Engineer: The target is a transposase IS200-like protein from Planctomycetia.

Target sequence: MPRPPRADEAGGLYHALNRANMRAEIFRKPEDYEAFERILAEGLELCEVELYSYQLMPNHYHLVLRPLADGEMSRFMGWVGGTHTMRRG

Starting minibinder: MIFRQEFPDGSRMVFFIRDLPRELKKLMKEIIKDMEKYYPKEQVENFKEAYKKVEKILDELINQ

Structure prediction before any mutation:
């Protein structure tokens, strides 16, 4: 079964995946994970999504989410990914 | 209630137990199947073990 597609329908339950290039870790030390968790918290205040679970791994992450309005999952994932990239540097 | 598991490779998993939807169990089975296509078997087994702990906690809460 392929992974569920990214759908932006309110009320759906989705597994969202981000996988970095295998050349680089995105989390190397505890502070990196904690910074990402703060980004998640900020995103939850900015976007209408509920977060039920996440897994953070050294070079990728998974989220289980429910968007509360159409389009909010894409908006949340774009915010998180963009903010994480910006704050890494 | 928050379930948090950290693993030797630095990874971590978190579940927010209080509001977990009933559909989560079915979705997690699908997620695990998808993970088997992309992840080393050890990482998939670690995820399965963490999720089993979450299910046990949920069972205990239901049986209060």

Analyst: Every structure and outcome here is a computed prediction, with none measured in a lab.

Engineer: With L24F, would the binder hold the target more firmly?

Analyst: Yes, it is predicted to. Leu24, in the binder's first helix, only grazes target Leu13 and Val64, whereas phenylalanine settles against target Tyr52, Ser53 and Val64. The larger ring probably fills space that leucine leaves open. This candidate becomes the reference.

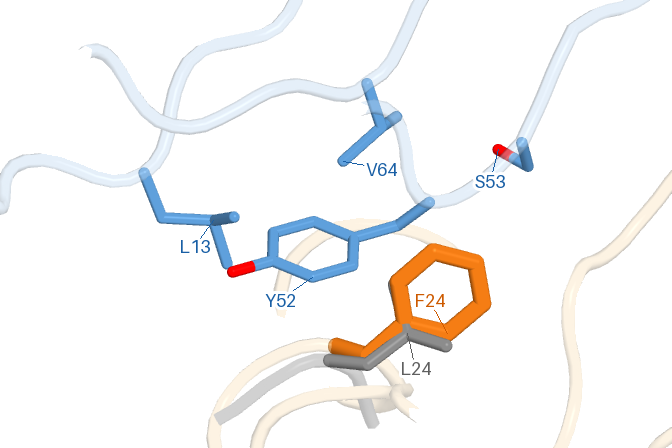
L24F beside target Leu13, Tyr52, Ser53 and Val64, with the old side chain gray, the new one orange and target residues blue. Throughout, dashed lines are the polar contacts of just the one model drawn; some don't hold up in repeat predictions, and the text doesn't count them.

Engineer: Does Y38E weaken or strengthen the grip?

Analyst: Neither, the modelled grip is essentially unchanged. This first-helix tyrosine just brushes target Met22, and glutamate finds no steady partner, so there seems little to lose. The reference stays.

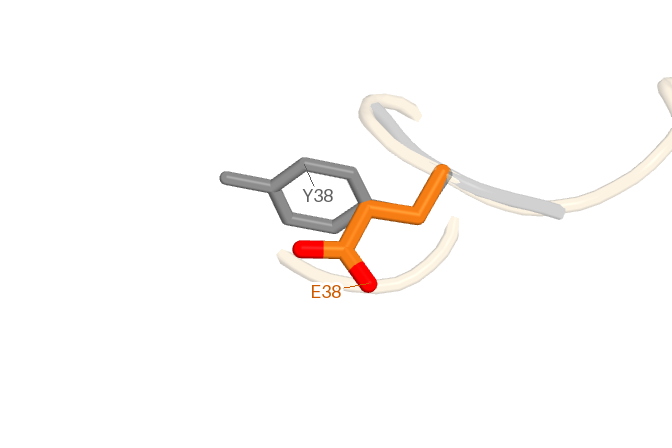
Y38E, with no target residue near enough to be drawn.

Engineer: Is M13L beneficial, detrimental or neutral?

Analyst: Neutral, as computed. Met13, on the binder's second strand, lies against target Gln55 and Met57. Leucine keeps only Gln55, suggesting that the extra reach is dispensable.

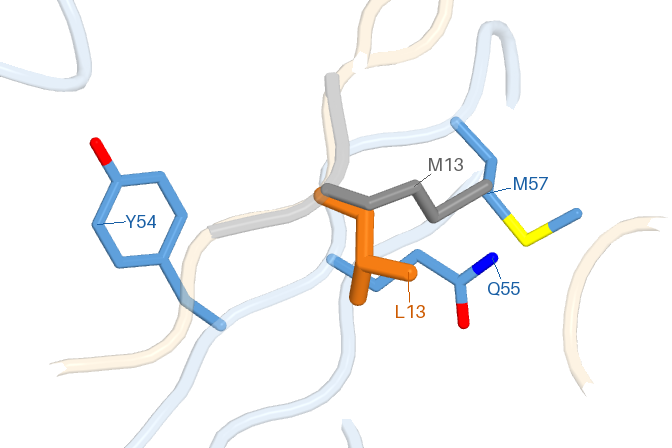
M13L with target Tyr54, Gln55 and Met57.

Engineer: Does P40A improve binding?

Analyst: No, predicted binding is neither better nor worse. The binder's loop proline hardly reaches target Met22, and alanine makes no lasting contact. The rigid ring appears unnecessary.

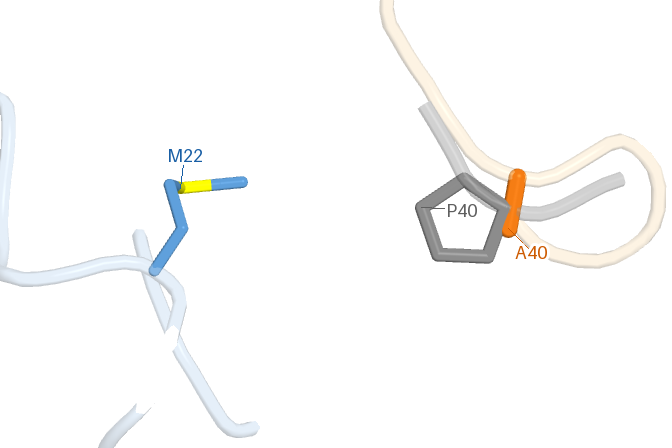
P40A near target Met22.

Engineer: How would you categorise the effect of F16Y on affinity?

Analyst: Affinity-neutral in the predictions. Either ring on the binder's second strand rests on target Leu51, Tyr52 and Tyr54, and the backbone hydrogen bond to Tyr52 persists. The added hydroxyl gains no partner.

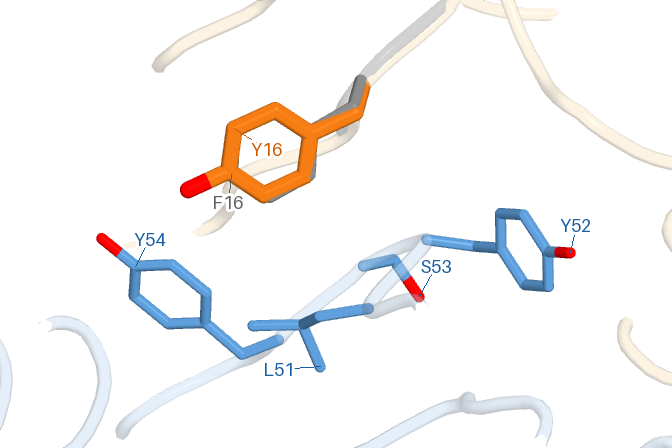
F16Y alongside target Leu51, Tyr52, Ser53 and Tyr54.

Engineer: Would R12W+V14W make binding worse or better?

Analyst: Far worse, by prediction. In the reference, binder Arg12 and Val14 pair the second strand with the target through backbone hydrogen bonds to Leu56 and Tyr54, and Arg12 forms salt bridges with target Glu34 and Glu37. The candidate cannot be placed reliably, so its contacts are unknown. Bulky tryptophans may obstruct the pairing, but neither can be blamed individually. The pair is dropped.

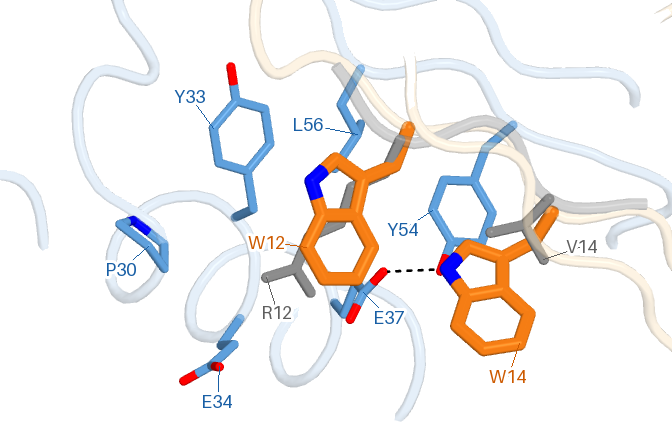
R12W+V14W with target Tyr33, Glu34, Glu37, Tyr54 and Leu56.

Engineer: Would the binder hold on more firmly with R12L?

Analyst: No, it is expected to hold about as firmly as the reference. Leucine gives up the salt bridges, but keeps the contact with target Tyr33 and the backbone bond to Leu56, and also nestles against Leu56. Nonpolar packing may compensate for the lost charge pairing.

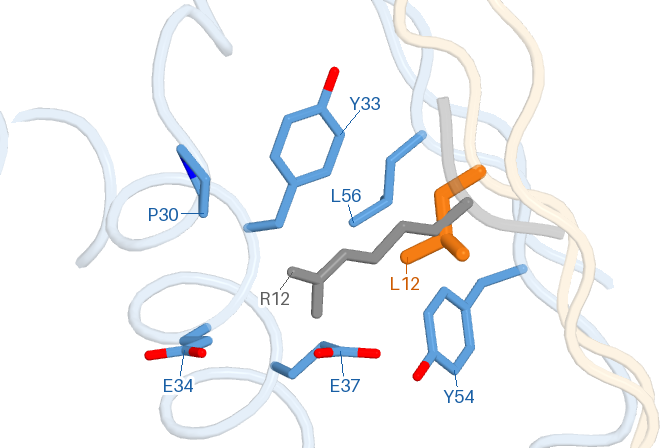
R12L among target Tyr33, Glu34, Glu37 and Leu56.

Engineer: Does R4M+R12N loosen or tighten the grip?

Analyst: It loosens the predicted grip. Arg4, on the binder's first strand, has a salt bridge to target Glu37, while methionine has no stable contact. Binder Asn12 hydrogen-bonds to target Glu37 and Leu56 but carries no charge. Since R12L is tolerated, the cost may come from losing Arg4, or both positive charges together, though nothing isolates this. Both arginines stay.

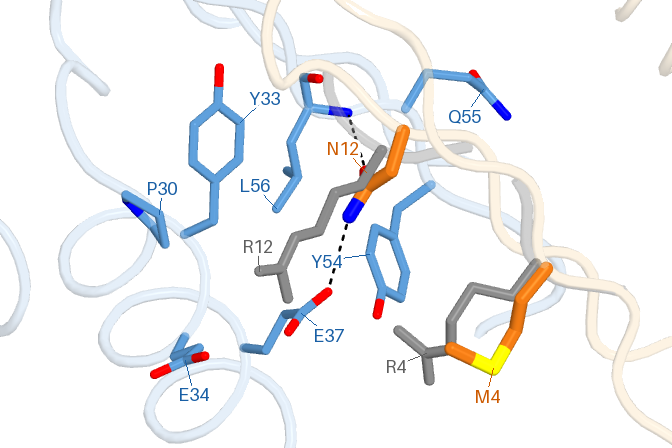
R4M+R12N with target Tyr33, Glu34, Glu37, Tyr54 and Leu56.

Engineer: Which label fits F47A: beneficial, detrimental or neutral?

Analyst: Neutral, as modelled. Phe47, in the binder's second helix, leans on target Gln55 and Met57, while alanine scarcely reaches Gln55. The ring seems to contribute little overall.

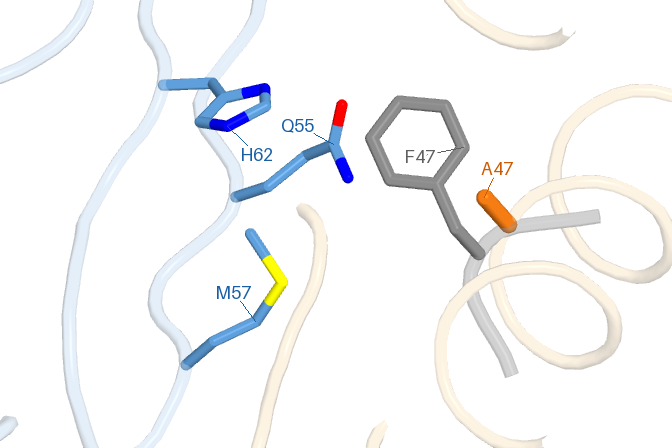
F47A facing target Gln55, Met57 and His62.

Engineer: Is F47Y an improvement in binding?

Analyst: No, a predicted regression, so it is not kept. Tyrosine retains target Met57 but loses Gln55, and binder Gln43 comes off Met57. Lost packing alone is a poor explanation, given that alanine is tolerated. Perhaps the hydroxyl on a full-sized ring is hard to accommodate.

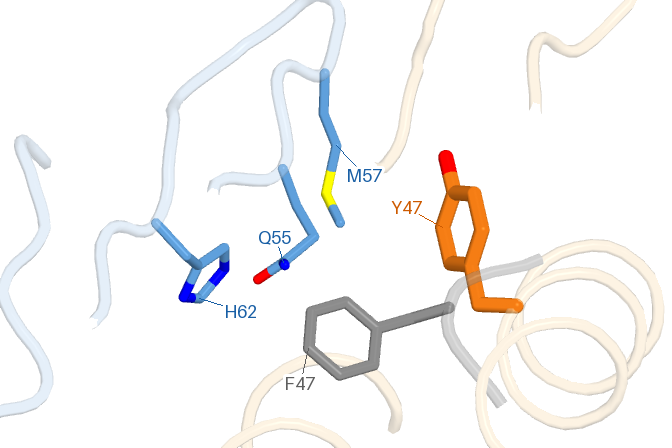
F47Y facing target Gln55, Met57 and His62.

Engineer: Is F16W affinity-enhancing, affinity-reducing or affinity-neutral?

Analyst: Affinity-neutral, as computed. Tryptophan preserves phenylalanine's packing and backbone bond and also touches target Ser53. This strand position appears to accept all three aromatic rings about equally.

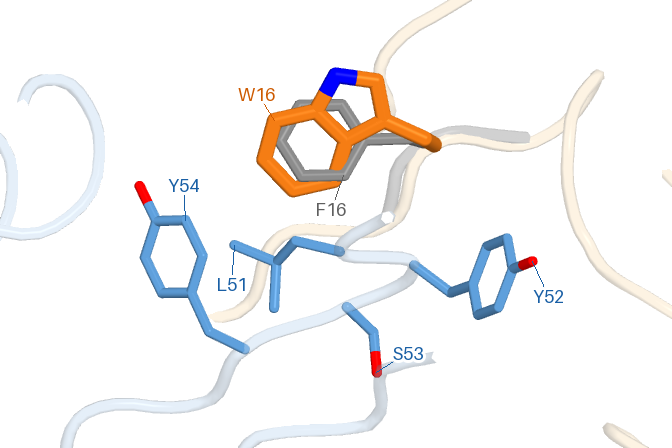
F16W alongside target Leu51, Tyr52, Ser53 and Tyr54.

Engineer: Would R12K make this a worse binder or a better one?

Analyst: Neither, according to the predictions. Lysine keeps the salt bridge to target Glu37 and the backbone bond to Leu56, but loses target Glu34 and Tyr33. That backbone bond is common to the tolerated residues here, although it does not rescue R4M+R12N.

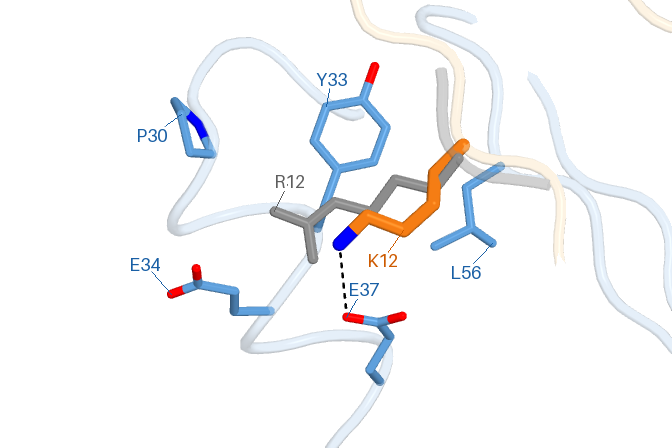
R12K near target Pro30, Tyr33, Glu34, Glu37 and Leu56.

Engineer: Would E49K+K53E give a firmer hold?

Analyst: No, the modelled hold is about the same. These positions in the binder's second helix have no steady contact with the target before or after, and the swap preserves net charge.

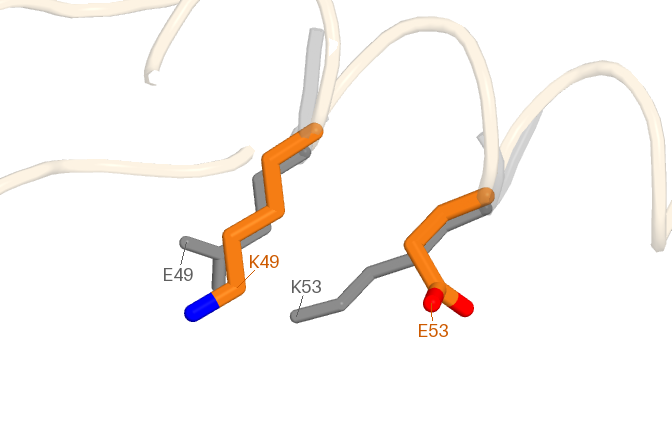
E49K+K53E, with no target residue close enough to show.

Engineer: Does Y39K+F47L weaken or strengthen the grip?

Analyst: It strengthens the predicted grip. The binder's loop residue Tyr39 contacts target Met22, His60 and His62, while lysine keeps only His60. Binder Leu47 meets target Gln55 and Met57 as phenylalanine does. These contacts don't explain the gain, and neither replacement is tested alone. Both enter the new reference.

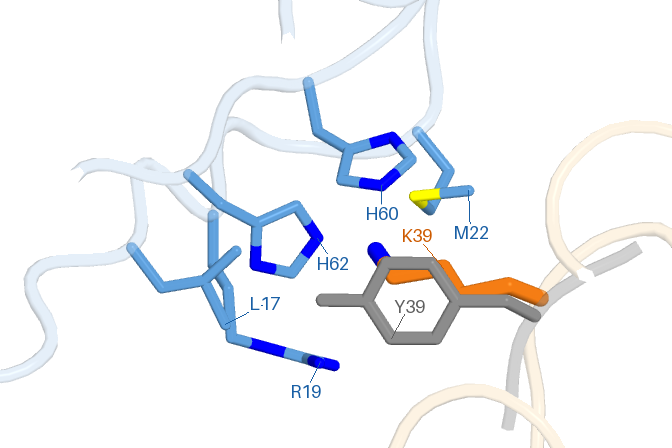
Y39K with target Leu17, Arg19, Met22, His60 and His62.

Engineer: Is L27F+M35L beneficial, detrimental or neutral?

Analyst: Detrimental, in the predictions. Both lie in the binder's first helix. Phe27 touches target Leu13, His15 and Val64 just as leucine does, while Leu35 keeps target Met57 but loses methionine's contact with His62. Crowding by the ring or the shorter reach of Leu35 could be responsible, but the effects aren't separated. The reference stands.

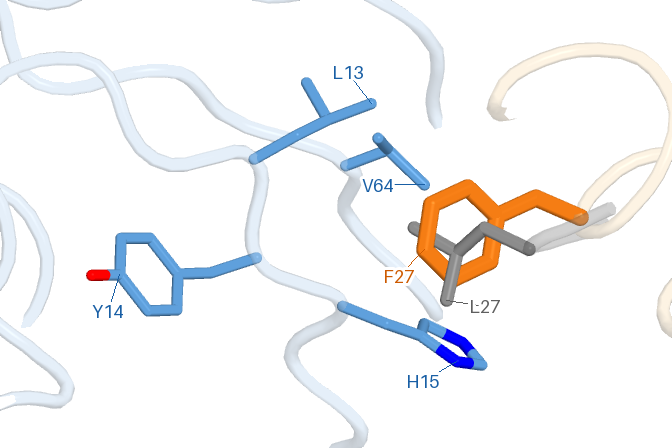
L27F against target Leu13, Tyr14, His15 and Val64.

Engineer: Does L20D represent an improvement in binding?

Analyst: Yes, a predicted improvement. The binder's loop leucine rests on target Tyr52, whereas aspartate only skims target Arg66. Nearby, binder Arg18 takes over from Asp19 and Pro21 against target Tyr52 and hydrogen-bonds to the backbone of target Leu51, while binder Phe24 gains target Leu13. The benefit may come from the loop rearranging, since the aspartate forms no salt bridge. This candidate becomes the reference.

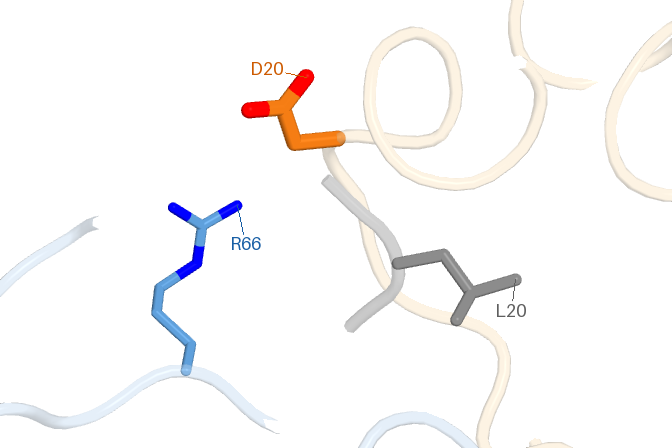
L20D near target Arg66, with the old binder laid onto the new pose.

Engineer: Is D9N affinity-enhancing, affinity-reducing or affinity-neutral?

Analyst: Affinity-reducing, by a large predicted margin. Asp9, in the loop between the binder's strands, sits against target Pro58, while asparagine only grazes Pro58 and Tyr33. Binder Gly10 loses its hydrogen bond to target Tyr33, binder Arg12 its salt bridge to Glu34, and binder Met13 its contact with Met57. Aspartate may hold the turn in a shape that aligns the next strand, and it stays.

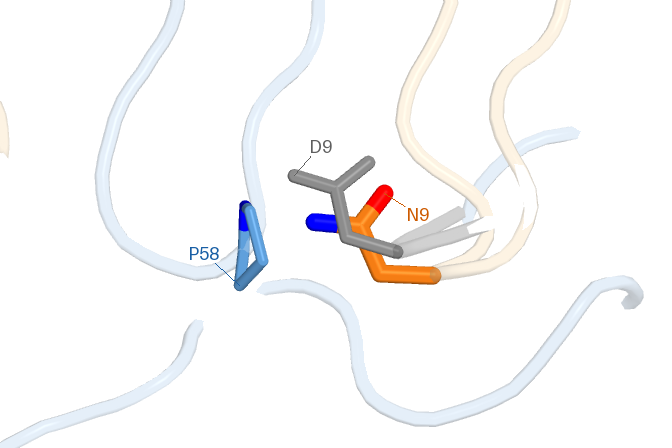
D9N beside target Pro58.

Engineer: Which design is the best overall?

Analyst: The one carrying L20D+L24F+Y39K+F47L. It is predicted to bind far better than the start, with a confidently modelled interface.

Final sequence: MIFRQEFPDGSRMVFFIRDDPREFKKLMKEIIKDMEKYKPKEQVENLKEAYKKVEKILDELINQ

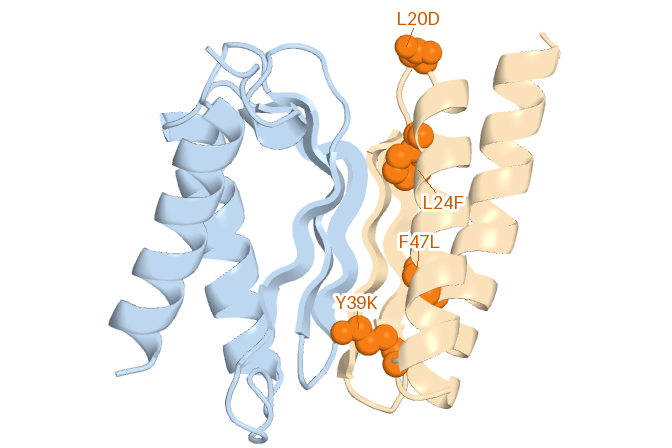
The final complex, with the target pale blue, the binder pale orange and side chains that differ from the start as orange spheres.

Engineer: What does this target want from a binder?

Analyst: The predictions favor a strand paired with the target's own, with binder positions 12, 14 and 16 bonded to the backbones of target Leu56, Tyr54 and Tyr52. Position 16 accepts phenylalanine, tyrosine or tryptophan, and position 12 accepts arginine, lysine or leucine with binder Arg4 present. They also favor aspartate at binder position 9 and, apparently, a positive charge near target Glu37.

On the helical side, they favor binder Phe24 against target Tyr52, Ser53 and Val64, with the nonpolar binder residues Leu27, Ile31 and Met35 extending the packing. Binder Asp20 is preferred to leucine, and Lys39 with Leu47 is favored as a pair.

The replacements they disfavor are D9N, F47Y, the bulky R12W+V14W, the charge-removing R4M+R12N and the combination L27F+M35L.